# Minibinder variants against a Pseudomonas peptidoglycan binding domain-containing protein

An arginine stands out in the binding site of this Pseudomonas peptidoglycan binding domain-containing protein, alongside a glycine-rich helix face and a proline-bearing loop. The binder is a 73-residue helical miniprotein.

Target sequence: MQFRKHHQILIAFSVLLLTACDTKKDQIYQFARCVMATETVAGGSPGEVGIKTGQAVAQYQKDHGLDMNYEEIKGLAEKARLEITGSPELPAPAQVDRAKKIMISDQCKNASS

Starting binder: DEALDRFIRRLARRYFREGADESDVDAVTEYVKRRLAEAAKARPVSEFSDDRLTHFIQQSQIDYYFEAALAQN

This is the structural model for those sequences.
């Protein structure tokens, strides 16, 4: 009885740690996605979009006690950028339209509250 | 080649609203060239339309400045 309870606690703790890592990736991805979308709609240059998003993600990690690997963050941010820019043939007005839809999404409303 | 190098640098200077530091222009240009070389493995850059090339460079510039800003923090 007592021995079995300790095993269940250890297993549950291990699962929570793995889930927290997956949640951390999603939090950073969604945040970067929302910031890039906001800066794109604001008409930011490539430099402005990149700098402001990178600074915001670094601050987000500090504010939420996150410590994700730099190379993983780069991959997540590139994925988020591709959602906005799409293929290189996608016209700029279409990129802005995609960014607007991201800004008003449920995932990005939390950033405004 | 030299024509591509000049085009990339022109876009880098154009997209800095507050003026470009030439060391930043050098760094982003080298980053973009690395990205183009990687893309060329699947499709030669000579087959890119002007719009595709311009957008690829712009997208690579976003990624460069994101990575640089993140690394400084």
């Amino acid at each position: 009885m007592q021995f079995r309870k300790h095993h269940q606690i250890l297993i549950a703790f291990s699962v929570l740690l793995l889930t927290a890592c997956d949640t951390k990736k999603d939090q950073i991805y969604q945040f970067a996605r929302c910031v890039m979308a906001t800066e794109t709609v604001a008409g930011g240059s490539p430099g402005e979009v990149g700098i402001k998003t990178g600074q915001a993600v670094a601050q987000y990690q500090k504010d939420h006690g996150l410590d994700m690997n730099y190379e993983e963050i780069k991959g997540l941010a590139e994925k988020a950028r591709l959602e906005i820019t799409g293929s290189p043939e996608l016209p700029a007005p279409a990129q802005v339209d995609r960014a607007k839809k991201i800004m008003i999404s449920d995932q990005c409303k939390n950033a405004s509250s | 080649d030299e024509a591509l190098d000049r085009f990339i640098r022109r876009l880098a200077r154009r997209y800095f609203r507050e003026g470009a530091d030439e060391s930043d222009v050098d760094a982003v240009t080298e980053y973009v060239k690395r990205r183009l070389a990687e893309a060329a493995k699947a499709r030669p850059v000579s087959e890119f339309s002007d719009d595709r090339l311009t957008h690829f460079i712009q997208q690579s510039q976003i990624d460069y400045y994101f990575e640089a800003a993140l690394a400084q923090n």

That arginine, target R81, meets Q59, I62 and D63 on the binder's third helix. The early part of this helix lies against target P88 and E89, while its later turns cover target G50, I51 and G54. Every structure here is computed, and every verdict on binding comes from prediction rather than measurement. Each candidate is made from and compared with the best design so far, called the parent.

## 1. Q58L

In silico, the Q58L variant's affinity is on par with the parent's. Glutamine and leucine at this third-helix position both rest against target P46, suggesting that the contact needs no amide. The parent is retained.

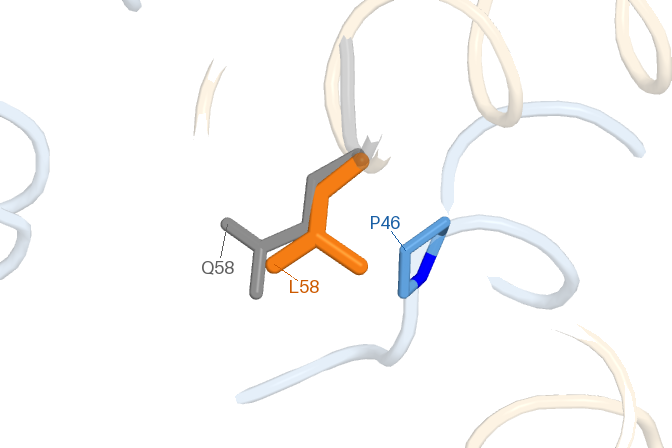
Q58L beside target P46, with the old side chain gray, the new one orange and target residues blue. Each close-up shows one of several predicted models, with close polar atoms joined by dashes; only those that persist from model to model count as bonds in the text.

## 2. R17P

The R17P variant is predicted to gain affinity. Arginine in the loop after the binder's first helix lies against target E48. Proline makes no lasting contact, but binder Y15 now touches target S45. Proline restricts the backbone, so the benefit may come from loop shape. This candidate becomes the parent.

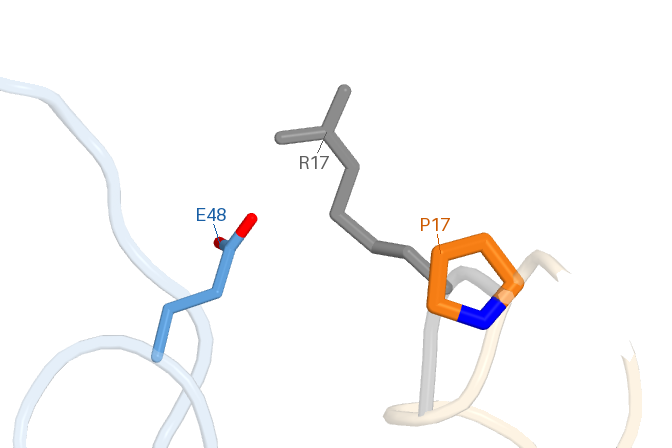
R17P shown with target E48.

## 3. F16G

Owing to F16G, the modelled complex strengthens. Phenylalanine in the same loop has no stable target partner, whereas glycine forms a backbone hydrogen bond to target S45. Binder Y15 trades its packing against S45 for a hydrogen bond between its backbone and that of target G47, and binder P17 settles against target G47 and E48. Glycine's conformational freedom probably lets the loop fit more closely. The mutation is carried forward.

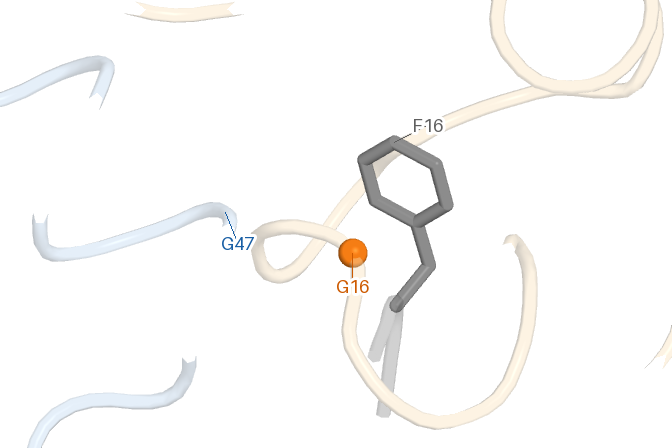
F16G near target G47, with the old binder laid onto the new pose.

## 4. F66M

Following F66M, the complex shows impaired predicted binding. The third-helix phenylalanine spans target G50, T53, G54, V57, I73 and A77. Methionine reaches target M36 but gives up G54, V57 and I73, although binder L70 picks up the first two. Binder E67, A69 and N73 also lose their links to target K74, I51 and K62, respectively, so the cost may lie in how the helix end sits. The parent stays.

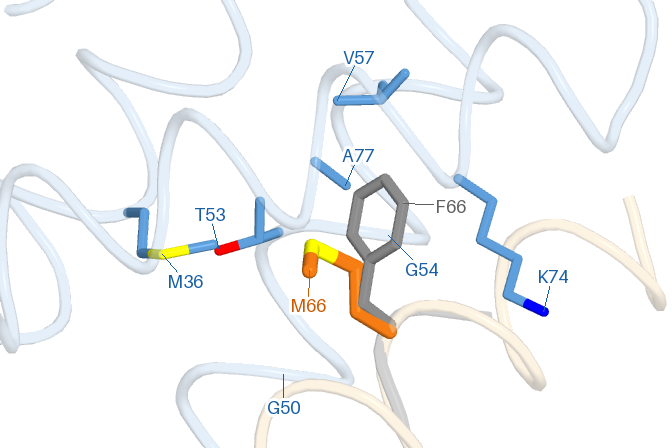
F66M among target M36, G50, T53, G54, V57, K74 and A77.

## 5. R35K

The computed affinity of R35K matches the parent's. Lysine on the second helix preserves the salt bridge to target E78 and removes a close approach to the like-charged target R81, while binder F56 loses contact with target P88. Either positive side chain appears adequate, and the mutation is not kept.

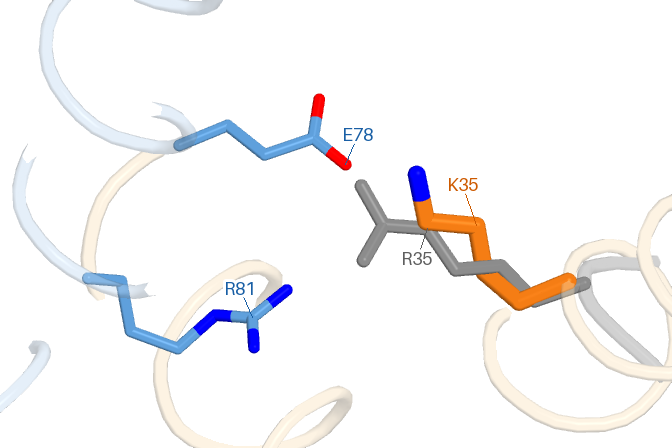
R35K with target E78 and R81.

## 6. Q59T

The Q59T variant is expected to keep the parent's affinity. Threonine on the third helix still touches target R81 and T85 but lacks glutamine's hydrogen bond to R81. Binder S49 and H55 gain hydrogen bonds to target E89 and T85, respectively, while binder R52 loses its salt bridge and binder F56 its packing. These changes may cancel, and the parent stands.

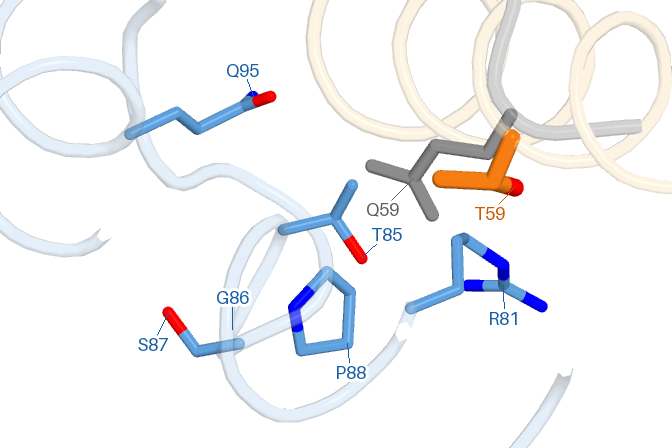
Q59T with target R81, T85 and neighboring residues.

## 7. F66L

With F66L, the modelled complex holds as before. Leucine retains target G50, T53, G54 and A77 but not V57 or I73, and binder L70 takes up V57. The links to target K74 and K62 disappear as they do with methionine, so their loss alone cannot explain that decline. Branched leucine may suit this flat surface better than flexible methionine. The parent keeps phenylalanine.

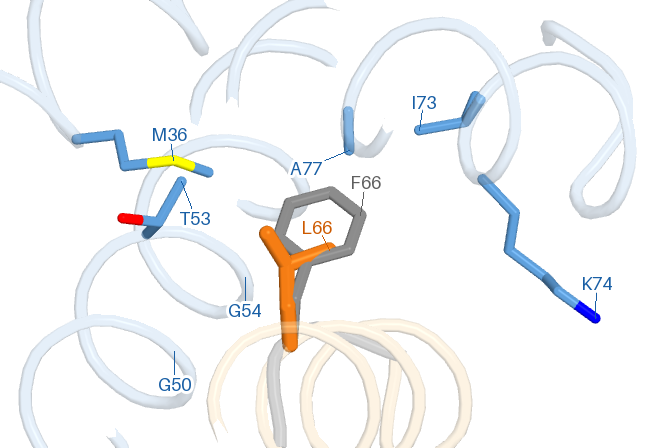
F66L among target M36, G50, T53, G54, I73, K74 and A77.

## 8. P17V, R35K and N73L

Following P17V, R35K and N73L, predicted binding is impaired. Valine keeps proline's contacts with target G47 and I51 but loses E48, and lysine still pairs with target E78. At the binder's C-terminus, leucine replaces a backbone hydrogen bond to target K62 with packing against target Q55 and A58. R35K is neutral alone, which points toward the other mutations without separating them. None is kept.

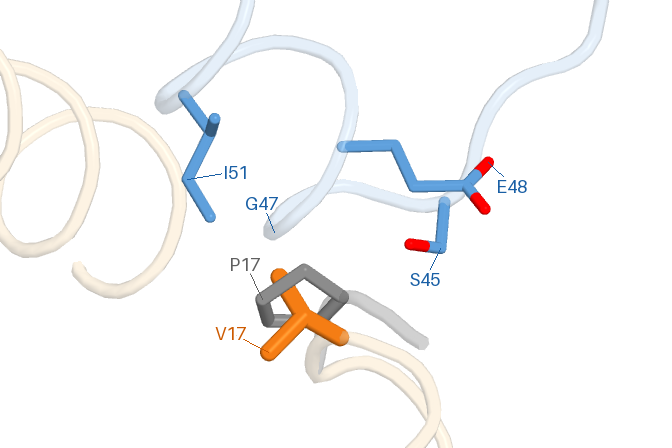
P17V with target S45, G47, E48 and I51.

## 9. Y15F

In silico, Y15F leaves affinity level with the parent's. Both first-helix residues lie against target P46 and hydrogen-bond through their backbone to target S45 and G47, so the hydroxyl seems dispensable. Tyrosine remains.

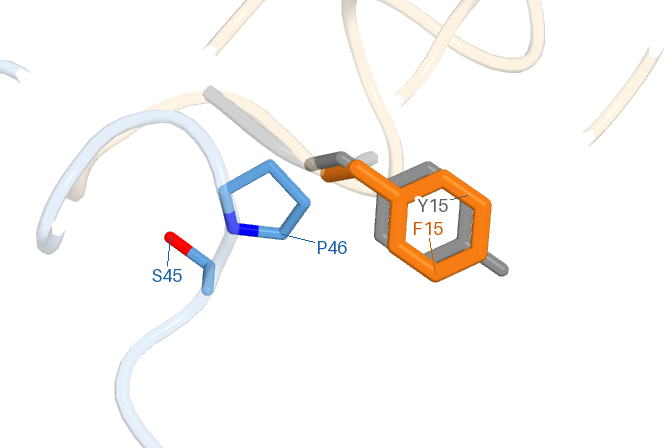
Y15F beside target S45 and P46.

## 10. A69L

The A69L variant is predicted to lose affinity. Alanine, late in the third helix, sits against target I51 and G54. Leucine adds target Q55, while binder N73 exchanges its hydrogen bond to target K62 for contact with target A58. The larger side chain may hinder the close approach of the two helices. The candidate is dropped.

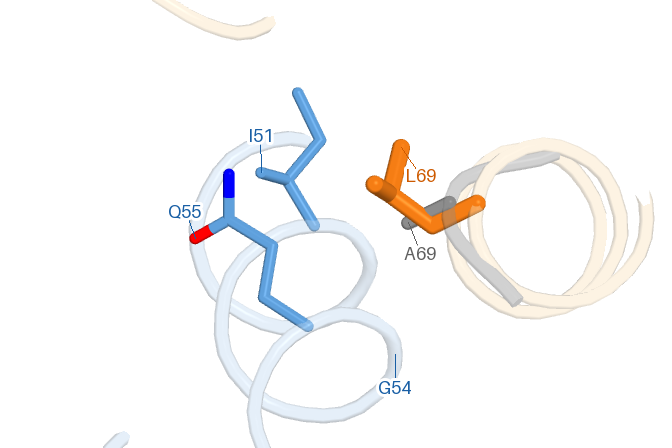
A69L with target I51, G54 and Q55.

## 11. R52Y

With R52Y, the complex is computed to be about as strong as before. Tyrosine, early in the third helix, covers target P88 and E89 as arginine does but cannot form the salt bridge to E89. Packing may matter more than charge here. The parent is unchanged.

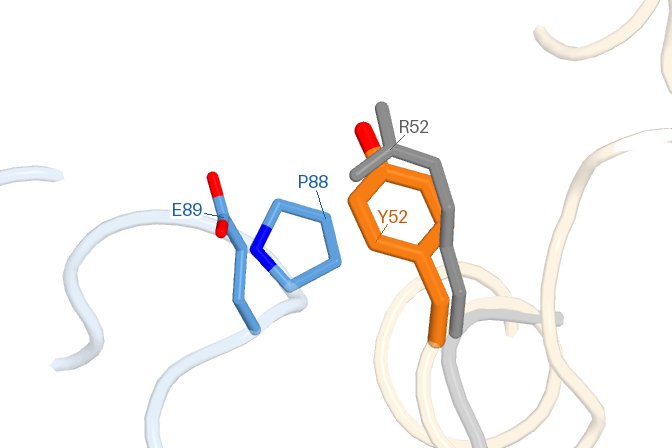
R52Y beside target P88 and E89.

## 12. Q61M, A68V and N73S

Following Q61M, A68V and N73S, the complex shows improved predicted binding. On the third helix, position 61 only grazes target P46 and position 68 has no persistent contact, before or after. The terminal serine loses the backbone hydrogen bond to target K62 and merely brushes target Q55, A58 and K62. These contacts do not explain the gain, and no single mutation can be credited. All three enter the new parent.

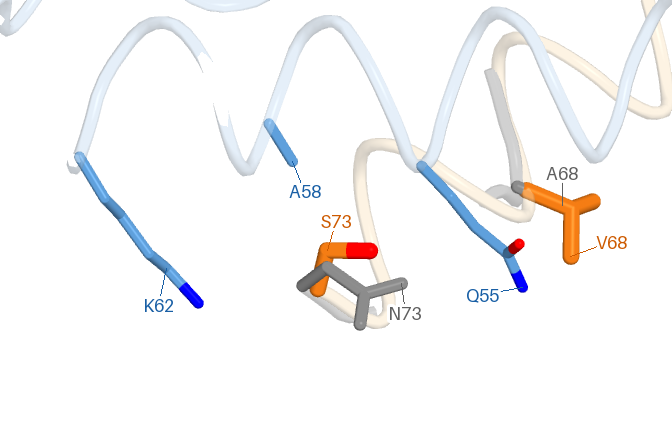
N73S and A68V with target Q55, A58 and K62.

## 13. R52V, H55R and Y65W

The computed affinity of the R52V, H55R and Y65W variant is comparable to the parent's. All three lie on the third helix. Valine keeps target P88 and E89 without the salt bridge, arginine extends its packing to target L90 and P91, and tryptophan covers target G47, G50 and I51 as tyrosine does. The footprint changes little, and the parent stays.

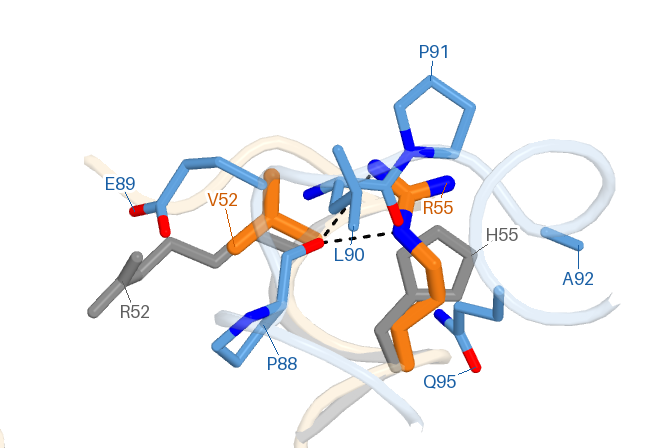
H55R and R52V with target P88, E89, L90, P91, A92 and Q95.

## 14. H55R

The H55R variant is expected to retain the parent's affinity. Like histidine, arginine hydrogen-bonds to the backbone of target P88 and L90. It adds packing against L90, and binder Q59 reaches target P88, but the shared hydrogen bonds may be what matters. Histidine is retained.

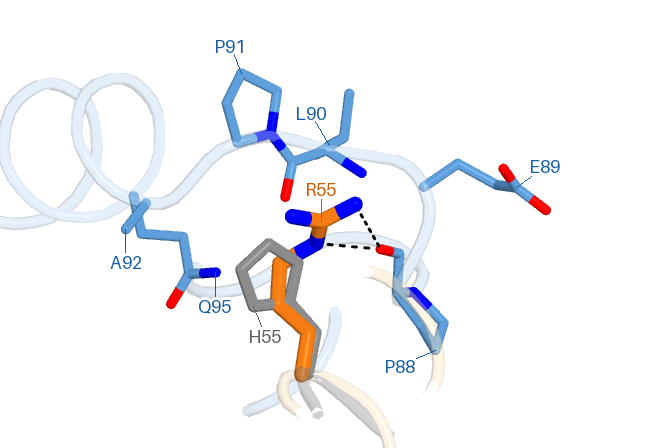
H55R with target P88, E89, L90, P91, A92 and Q95.

## 15. F66N

With F66N, the modelled complex keeps its strength. Of phenylalanine's broad patch, asparagine touches only target G50. Binder L70 shifts from target A58 to G54, and binder H55 gains target P91. The contacts do not explain why a small polar residue is tolerated when methionine, in an earlier parent, is not. The mutation is not adopted.

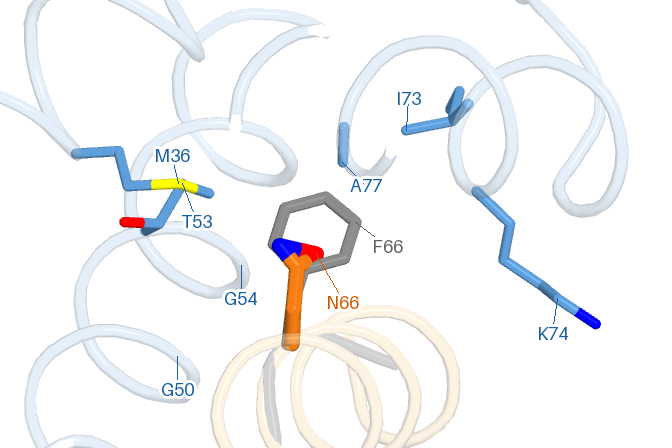
F66N among target M36, G50, T53, G54, I73, K74 and A77.

## 16. G16Y

Following G16Y, predicted binding weakens. Tyrosine loses glycine's backbone hydrogen bond to target S45 and finds no stable replacement. Binder P17 also leaves target G47, and binder I62 leaves target M36. Together with the phenylalanine result, this suggests that an aromatic residue here prevents the loop's close fit. Glycine stays.

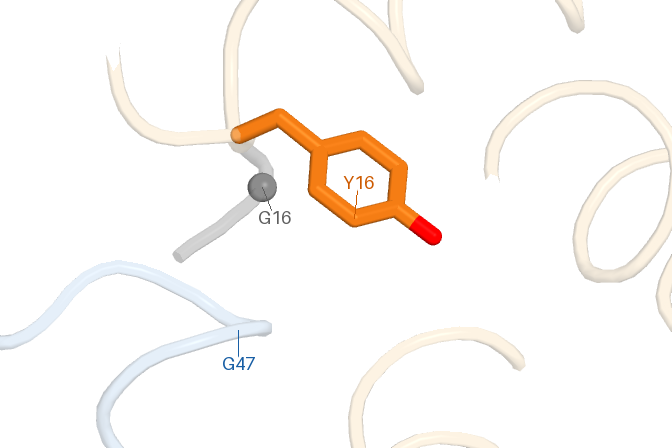
G16Y near target G47.

## 17. P17D, I62Y and S73M

In silico, affinity falls far below the parent's with P17D, I62Y and S73M. Aspartate keeps target I51 but loses G47, and may be repelled by target E48. Tyrosine, midway along the third helix, keeps target P46 and R81 and swaps M36 for V49, possibly crowding the center of the interface. The terminal methionine rests on target A58. The loss cannot be assigned to one mutation, and all are discarded.

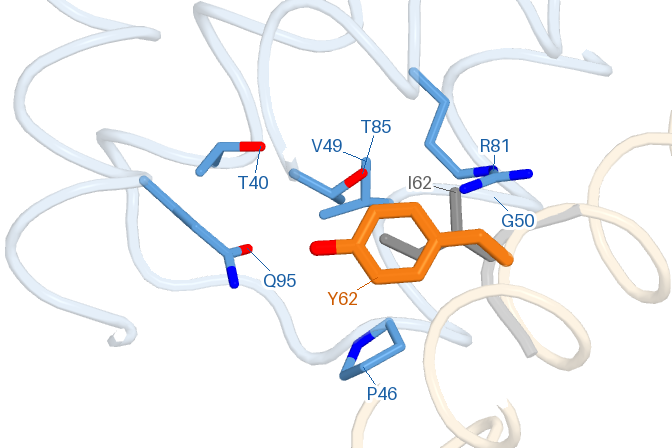
I62Y among target T40, P46, V49, G50, R81, T85 and Q95.

## 18. R43A

The R43A variant is predicted to keep the parent's affinity. Arginine in the loop before the third helix forms a salt bridge with target E89, while alanine makes no lasting contact. As at binder position 52, pairing with E89 seems to contribute little. The parent is retained.

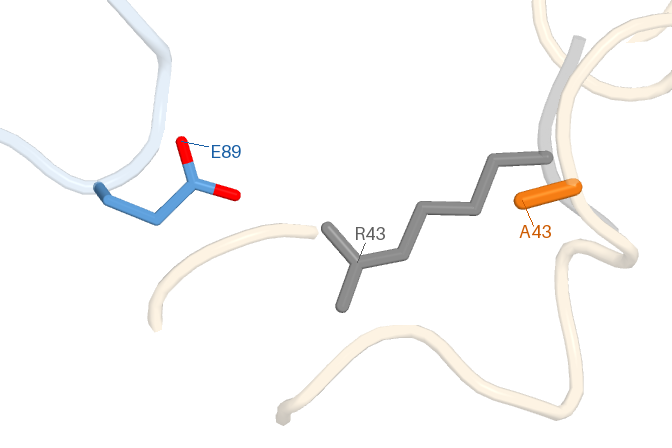
R43A with target E89.

## The best design and what the target favors

Candidate 12 is the best overall. It carries F16G, R17P, Q61M, A68V and N73S, has a confidently modelled interface, and is predicted to bind far better than the start.

Final binder: DEALDRFIRRLARRYGPEGADESDVDAVTEYVKRRLAEAAKARPVSEFSDDRLTHFIQQSMIDYYFEVALAQS

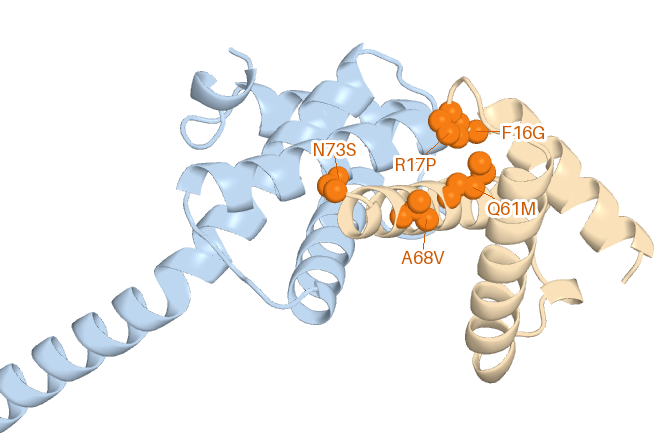
The final complex, with the target pale blue, the binder pale orange and side chains that differ from the start as orange spheres.

The predictions favor a binder whose backbone hydrogen-bonds to target S45 and G47, with glycine at position 16, proline at 17 and either tyrosine or phenylalanine at 15. The third helix supplies most of the remaining interface. Polar Q59, aliphatic I62 and acidic D63 surround target R81, while Y65, F66, A69 and L70 present a largely nonpolar face to the glycine-rich target helix. Binder M61, V68 and S73 are supported only as a set.

Toward the target's P88 loop, histidine or arginine serves as a hydrogen-bond donor at binder position 55, and individual salt bridges to target E89 appear optional. Binder position 66 accepts phenylalanine, leucine or asparagine, so its broad contact does not imply a strict requirement. The predictions disfavor methionine there, phenylalanine or tyrosine at 16, and leucine in place of the small A69. They also disfavor both combinations that replace binder P17, especially P17D with I62Y and S73M.